Substitutions in a minibinder against a DUF6036 domain-containing protein

The binder covered a mostly helical surface on a DUF6036 domain-containing protein from Pseudobdellovibrionaceae, where a patch of nonpolar side chains lay among acidic and basic ones. All structures and outcomes here reflect a computer model's reading of the interface, and none was measured at the bench.

Target sequence: MGQVTKEQLKELFTRVDKRLKKKLDVYIIGGASAILGYEVIKETNDVDVDGPIDPDFKAIFEDEADTLGLDLYLSSRGIFSPPDGYRNRCHSEDFPAEKLRVWYLDQYDLAISKLDRGLGKDYEDLQRVHKKKPFSYEQLIEIFNNEYINVSAIGNLREKKMNLVDLILNLFGSEYAEDAKKKVGL

Starting binder sequence: SFANSLSPEEKIRIVLRAAAADDDDDDDDDAAKKLVYEILLVLRQQGEEEELKELRELYYGSN

Structure prediction before any mutation:
């Protein structure tokens, strides 16, 4: 498993575009969205896609990845719990393309979607996102409270609130974490 | 840092003390809360996810 960069993914998608027979929109989520949108560099074997994967796209993608010496697979995540309205906030990737349009998550949807499983290794990715395009503390809290918790979030809501405070601590420090604890009702 | 030298028992004691602090309290309570957050940051840096989850439950789970 090697490190994957934005430039490598763009070259891969450019090659895939040339072989597609039809127009296709692909919504990238997870770690690959961090790579594409925010120039995170990370070790990964997969590119997670929101929704069903077109079989021709999958075959071409994996063939071109092999040609480039990239150990990458397309996968469809079974569990992805983003804030409400996340698809309308996605950004398109800028690369030479005639048929393929690649979308990546907005940074707030990316960050909040990771709160399902806790941060673990994800906090390093989100710190890199923050360095490239700083989060607004107020906006992160607002989206969490108004678009995610008690709206689209499923499962252990208390754990998600604790994961948010942990994220705030790692991005903004202890004073903001204490404020976030109060604002999310912990 | 000081947080790196703490035993598990000392960390629990620090967290419980900070969790019991009154929100209207003085600088000593603020220092105790900051120490909790320092401990949590260190645990994440060390990859001690289970200990982090246990201690945050004690701190965040109190009002």
């Amino acid at each position: 498993m090697g490190q994957v960069t934005k430039e490598q993914l763009k070259e891969l998608f450019t090659r895939v575009d040339k072989r597609l027979k039809k127009k296709l929109d692909v919504y990238i989520i997870g770690g690959a969205s961090a790579i594409l949108g925010y120039e995170v560099i990370k070790e990964t074997n997969d590119v997670d896609v929101d929704g069903p994967i077109d079989p021709d796209f999958k075959a071409i993608f994996e063939d071109e990845a092999d040609t480039l010496g990239l150990d990458l697979y397309l996968s469809s995540r079974g569990i992805f719990s983003p804030p409400d309205g996340y698809r309308n906030r996605c950004h398109s990737e800028d690369f030479p393309a005639e048929k393929l349009r690649v979308w990546y998550l907005d940074q707030y949807d990316l960050a909040i979607s990771k709160l399902d499983r806790g941060l673990g290794k994800d906090y390093e990715d989100l710190q890199r996102v923050h360095k490239k395009k700083p989060f607004s503390y107020e906006q992160l809290i607002e989206i969490f409270n108004n678009e995610y918790i008690n709206v689209s979030a499923i499962g252990n809501l208390r754990e998600k609130k604790m994961n948010l405070v942990d994220l705030i601590l790692n991005l903004f420090g202890s004073e903001y974490a204490e404020d976030a604890k109060k604002k999310v009702g912990l | 840092s000081f947080a790196n030298s703490l035993s598990p028992e000392e960390k629990i004691r620090i967290v419980l003390r900070a969790a019991a602090a009154d929100d209207d309290d003085d600088d000593d309570d603020d220092a105790a809360k900051k120490l909790v957050y320092e401990i949590l940051l260190v645990l994440r840096q060390q990859g001690e996810e289970e200990e982090l989850k246990e201690l945050r439950e004690l701190y965040y789970g109190s009002n």

The target's nonpolar patch comprised M162, V165, L169 and L186, with R158, D166, E178 and K181 supplying charges nearby. From the binder's second helix, K33 formed a salt bridge with target E178, Y37 and L41 rested on target L169, and R44 reached target L119, Y123 and D166. From its third helix, R56 and Y60 engaged target M162 and D166, E57 paired with target R158, and Y59 hydrogen-bonded to target E178.

A script chose the substitutions, and each variant was built on the running best and compared with it. The binder had 63 residues, so any higher residue number belongs to the target.

The first variant changed R to P at position 44 and L to I at position 52, and was predicted to be strongly deleterious. Binder R44 had lain against target L119 and Y123 and formed a salt bridge with D166, which binder L52 only grazed. The variant could not be placed reliably on the target. Proline lacks a backbone amide hydrogen and may have disrupted the second helix, although its effect was not tested alone.

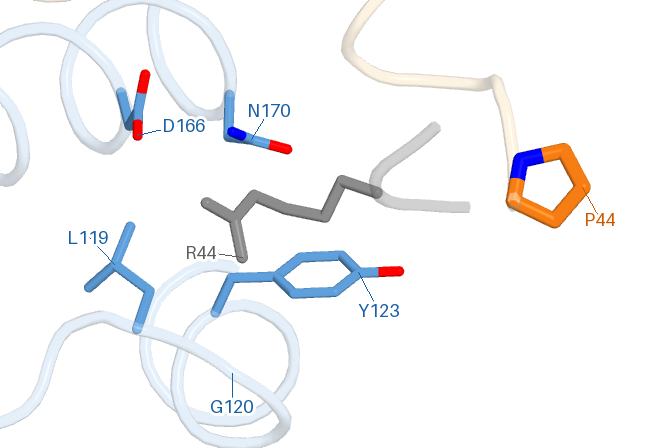
R to P at position 44, overlaid on the earlier pose near target L119, Y123 and D166, with the old side chain gray, the new one orange and target residues blue. Only one of the repeated predictions is pictured each time, with dashes for its possible hydrogen bonds; only those that persist from model to model count as bonds in the text.

Changing Y to M at position 37 and E to D at position 57 was predicted to be strongly deleterious. Binder Y37 had covered target L169, S174, A177 and E178, hydrogen-bonding to both the side chain and backbone of E178, while binder E57 had met target R158 and M162. No dependable bound structure emerged. Methionine offers neither ring nor hydroxyl, and aspartate has less reach than glutamate, so either substitution could have contributed.

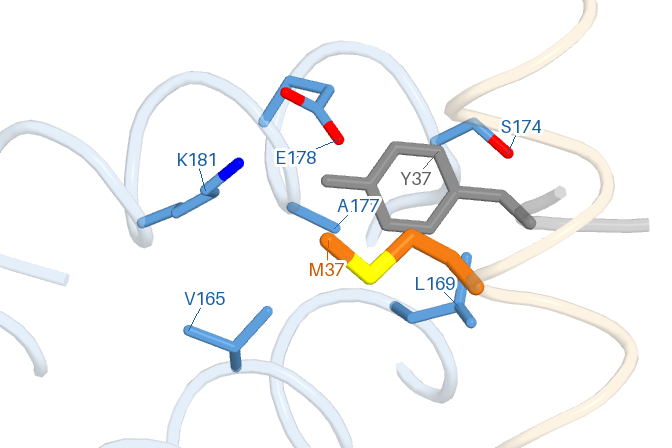
Y to M at position 37, among target L169, S174, A177 and E178.

The next variant, Y to D at position 37 with R to L at position 44, was predicted to be highly deleterious. It removed the ring lying over target L169 and the charge paired with target D166, and its binding geometry was left uncertain. Aspartate would have put a small acid close to target E178, plausibly adding repulsion to lost packing, but the leucine's share was unknown.

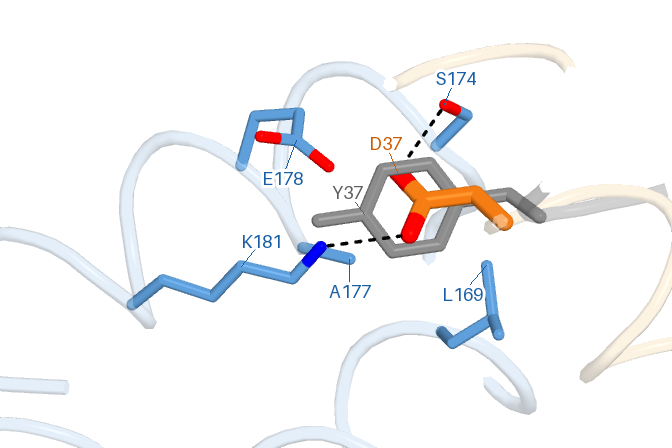
Y to D at position 37, with target L169, E178 and K181.

Substituting K to Y at position 34 and R to W at position 44 was predicted to be deleterious. Binder Y34 settled against target S174 and E175, where lysine had hardly reached S174. Binder W44 lay against target L119, Y123, D166 and N170, without the former salt bridge. Elsewhere, binder R56 gained a salt bridge with target E159 and Y60 met target K181, but Y37 lost its hydrogen bond to the E178 backbone. The larger rings may have shifted the fit unfavorably despite their added contacts.

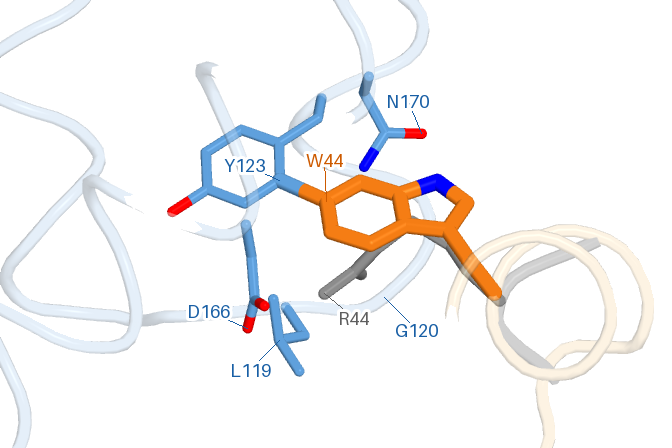
R to W at position 44, beside target L119, Y123, D166 and N170.

Together, Q to M at position 45 and E to L at position 49 were predicted to be strongly deleterious. The original binder residues had only brushed target Y123 and G120, respectively, yet the variant had no trustworthy placement. Both substitutions made polar positions greasy, but such faint contacts did not explain so large a loss.

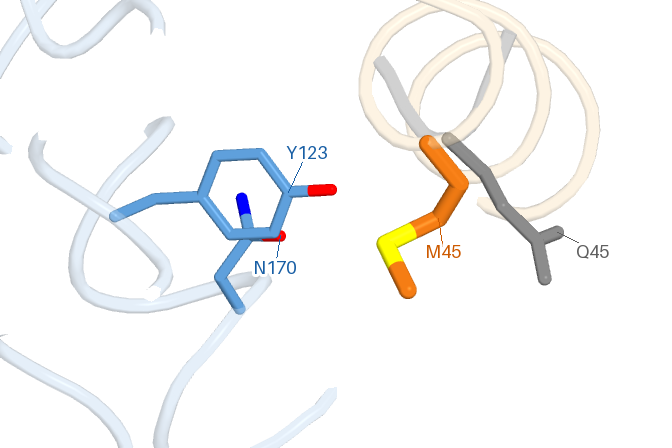
Q to M at position 45, superimposed on the earlier pose beside target Y123 and N170.

A variant with R to V at position 44 and G to Y at position 61 was predicted to be highly deleterious. Valine could not reproduce arginine's long reach toward target L119 and D166, and tyrosine added bulk where binder G61 had skimmed target R158 and M162. Crowding at the end of the third helix was one possible cause, though there was no reliable complex to check it against.

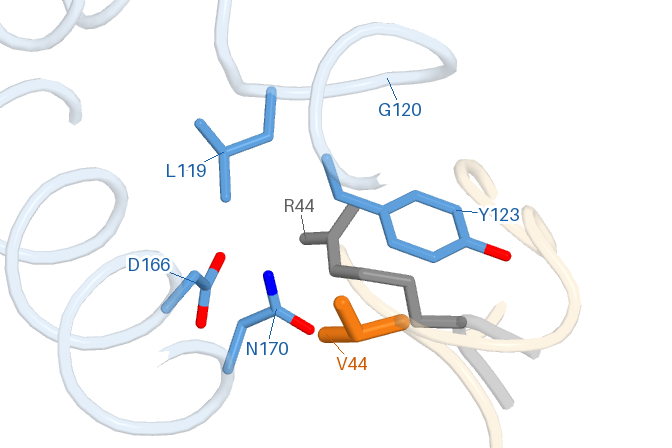
R to V at position 44, with target L119, Y123 and D166.

Changing L to R at position 16 and L to H at position 52 was predicted to be beneficial. Position 16, in the binder's first helix, had no consistent target contact before or after, and H52 only grazed target D166, as leucine had. Binder R44 lost its salt bridge with D166, suggesting that this pairing was dispensable. A polar histidine may have suited the acidic surroundings better than leucine, but the contacts did not account for the gain. This variant became the running best, with both substitutions carried forward.

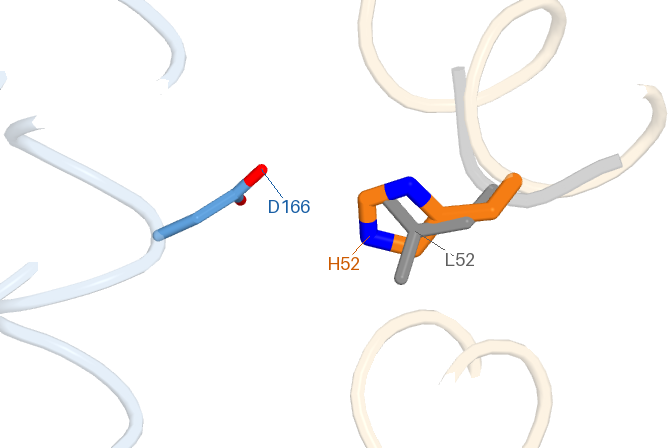
L to H at position 52, next to target D166.

The combination of R to I at position 44 and E to A at position 50 was predicted to be beneficial. In the running best, binder R44 had leaned on target Y123 and hydrogen-bonded to N170, whereas I44 sat against Y123 and D166. Position 50 made no lasting target contact in either form. Binder Q45 now rested on target Y123 and H52 hydrogen-bonded to target D166, although Y59 lost its packing against target K181. The compact isoleucine may have let its neighbors settle closer, but its contribution could not be separated from alanine's. Both were kept in the new running best.

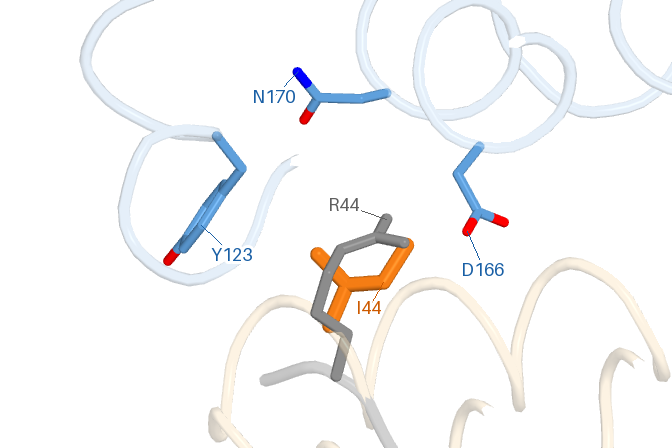
R to I at position 44, with target Y123, D166 and N170.

On that background, L to K at position 40 with E to D at position 49 was predicted to be strongly deleterious. Binder L40 had been at the fringe of target L169, and E49 at the fringe of target G120. No convincing bound arrangement was found. A charge beside the nonpolar patch may have been costly, though the shortened acid could also have mattered.

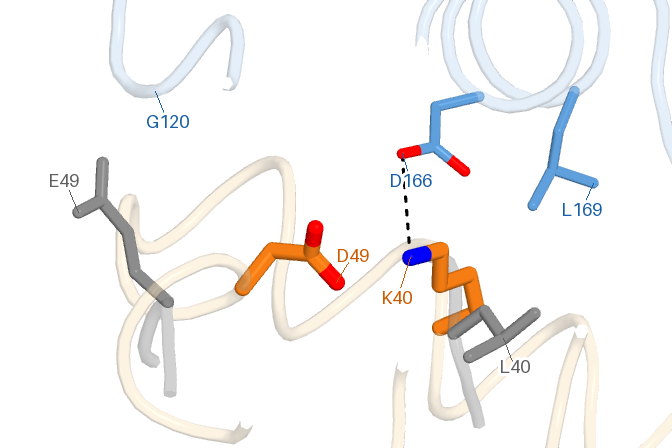
L to K at position 40 and E to D at position 49, with target G120, D166 and L169.

Substituting Y to W at position 37 and S to P at position 62 was predicted to be neutral. Binder W37 retained tyrosine's packing partners and a hydrogen bond to target E178, and also reached V165, while P62 brushed target R158. Binder Y59 and Y60 gained contact with target K181, but Y60 lost V165 and its hydrogen bond to D166. Tryptophan, another aromatic hydrogen-bond donor, appeared to be an adequate stand-in. The running best stayed unchanged.

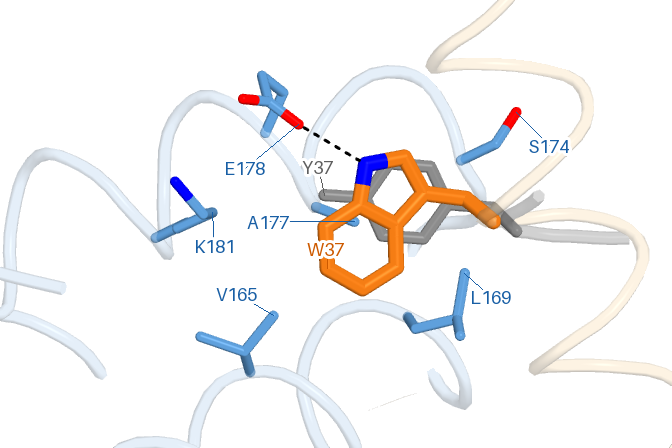
Y to W at position 37, among target V165, L169, A177 and E178.

Pairing S to T at position 7 with S to P at position 62 was predicted to be neutral. Both lay in binder loops, with position 7 making no regular target contact and P62 just reaching target R158. Binder E57 gained packing against target M162. The changes at Y59 and Y60 seen in the previous variant recurred, which suggested that they came from the shared proline. Neither substitution was retained.

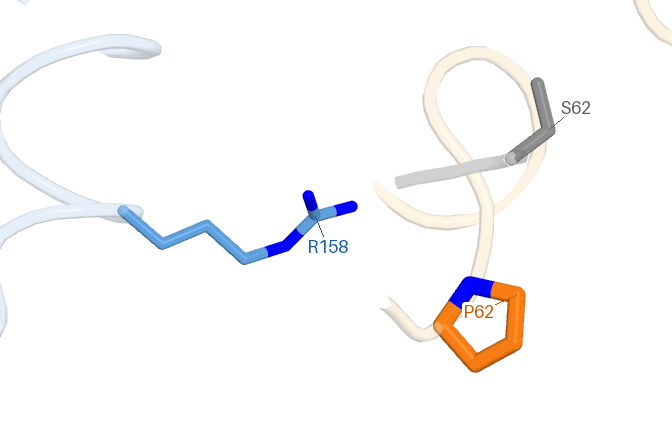
S to P at position 62, near target R158, with the old binder overlaid on the new pose.

The variant carrying I to Y at position 44 and Y to V at position 60 was predicted to be deleterious. Binder Y44 still met target Y123 and D166 and added hydrogen bonds to the backbone of L119 and G120, while binder L41 and Q45 picked up target N170. Binder V60 kept target M162 and L186 and touched K181, but gave up V165 and the hydrogen bond to D166. Losing the large ring on the nonpolar patch may have outweighed the gains, or tyrosine may have been too bulky at position 44.

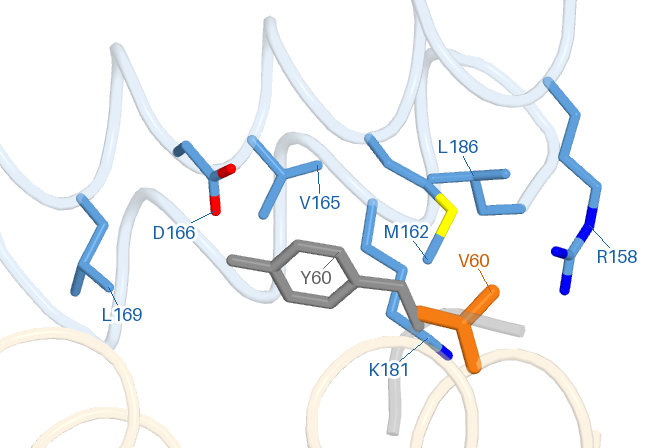
Y to V at position 60, surrounded by target M162, V165, D166, K181 and L186.

Changing Y to W at position 37 and Y to L at position 59 was predicted to be strongly deleterious. Binder W37 made the same contacts as in the earlier neutral variant. Binder L59, however, lost tyrosine's hydrogen bond to target E178 and scarcely reached K181, and the salt bridge from binder K33 to E178 disappeared too. New packing by binder H52 and E57 did not compensate. Because tryptophan had been tolerated before, position 59 was the likelier cause.

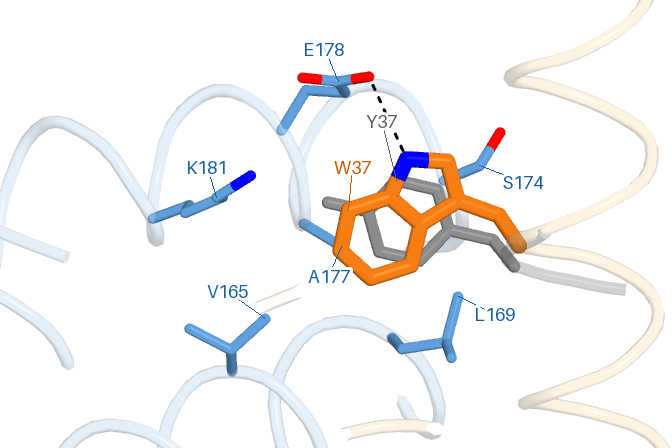
Y to W at position 37, with target L169, S174, E178 and K181.

Together, L to I at position 41 and Q to I at position 45 were predicted to be highly deleterious. Binder I41 kept leucine's contact with target L169 and added N170, but I45 no longer held the contact that glutamine had made with target Y123. That loss may have mattered, as may placing beta-branched side chains on successive helical turns.

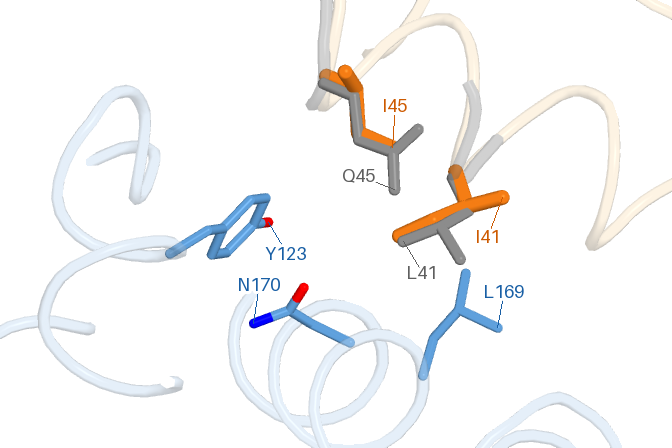
L to I at position 41 and Q to I at position 45, with target Y123, L169 and N170.

A variant with L to M at position 40 and Y to M at position 59 was predicted to be strongly deleterious. Binder position 40 remained in marginal contact with target L169. At position 59, the hydrogen bond to target E178 gave way to a backbone hydrogen bond with K181, and binder G61 lost its backbone hydrogen bond to target R158. This again pointed to the value of tyrosine at 59, without isolating it.

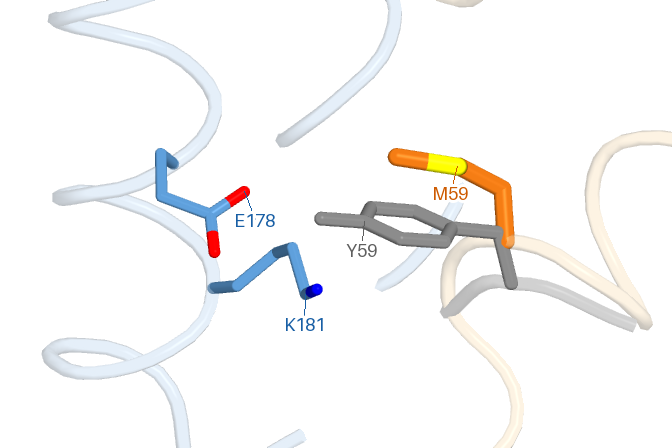
Y to M at position 59, beside target E178 and K181.

Substituting K to D at position 33 and E to N at position 49 was predicted to be highly deleterious. Binder D33 lost lysine's salt bridge with target E178 and found no stable partner, while N49 stayed at the edge of target G120. Binder Y59 also lost its hydrogen bond to E178, and Y60 exchanged target V165 and D166 for K181. Reversing a charge opposite E178 plausibly unsettled this whole network.

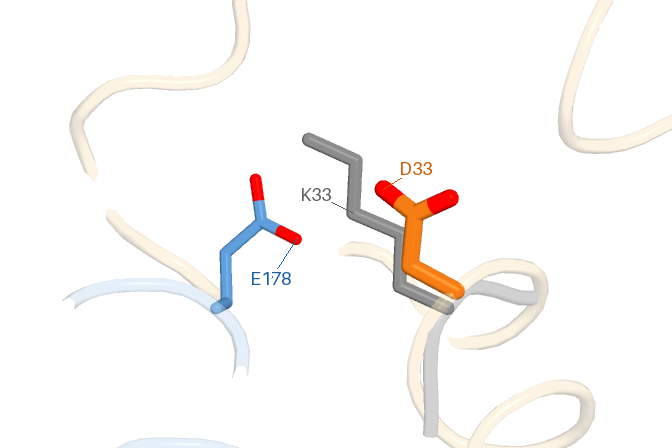
K to D at position 33, with target E178.

The combination of R to G at position 56 and Y to D at position 59 was predicted to be strongly deleterious. Binder R56 had formed salt bridges with target E159 and D166, lain along M162 and hydrogen-bonded to N163. Glycine could supply none of this and tends to loosen helices, while aspartate put an acid where tyrosine had bonded to target E178. Either could explain why the variant lacked a well-defined position on the target.

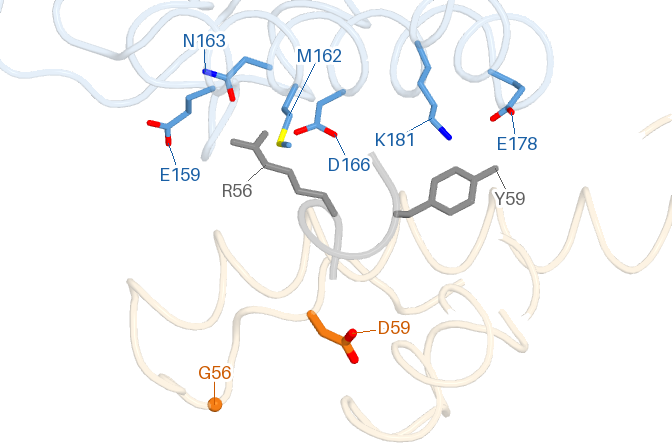
R to G at position 56 and Y to D at position 59, overlaid on the earlier pose with target E159, M162, N163, D166 and E178.

The best design overall carried L to R at position 16, R to I at position 44, E to A at position 50 and L to H at position 52. Relative to the start, this set was predicted to be strongly beneficial, and the interface was modelled with confidence.

Final binder sequence: SFANSLSPEEKIRIVRRAAAADDDDDDDDDAAKKLVYEILLVLIQQGEEAEHKELRELYYGSN

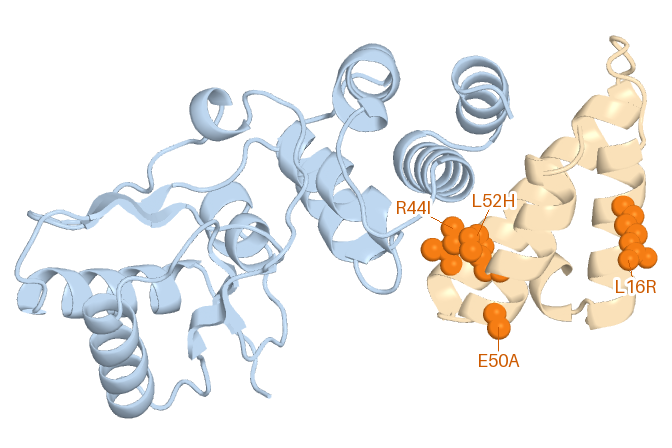
The whole final complex, with the target pale blue, the binder pale orange and side chains that differ from the start as orange spheres.

Overall, the predictions favored a binder that covered the target's nonpolar patch with aromatic rings and met its acids with positive charges or hydrogen-bond donors. Since substitutions came in pairs, the preferences at single positions remain inferences. Binder position 37 suited tyrosine or tryptophan over target L169 and E178, with L41 alongside, and Y60 spanned target M162, V165 and L186 while bonding to D166. Binder K33 and Y59 held target E178, and H52, K53 and R56 served target D166 and E159 between them. Binder E57 and the backbone of G61 met target R158. Near target Y123, the favored arrangement was a compact, nonpolar I44 beside Q45.

The predictions disfavored variants with acids at binder positions 33, 37 or 59, without a ring at 37, 59 or 60, or without the arginine at 56. Proline or a large aromatic at 44 also accompanied poorer outcomes, as did valine and leucine in the pairings tried. So did every replacement of binder L40, Q45 or E49, which argued for leaving even these lightly engaged positions alone.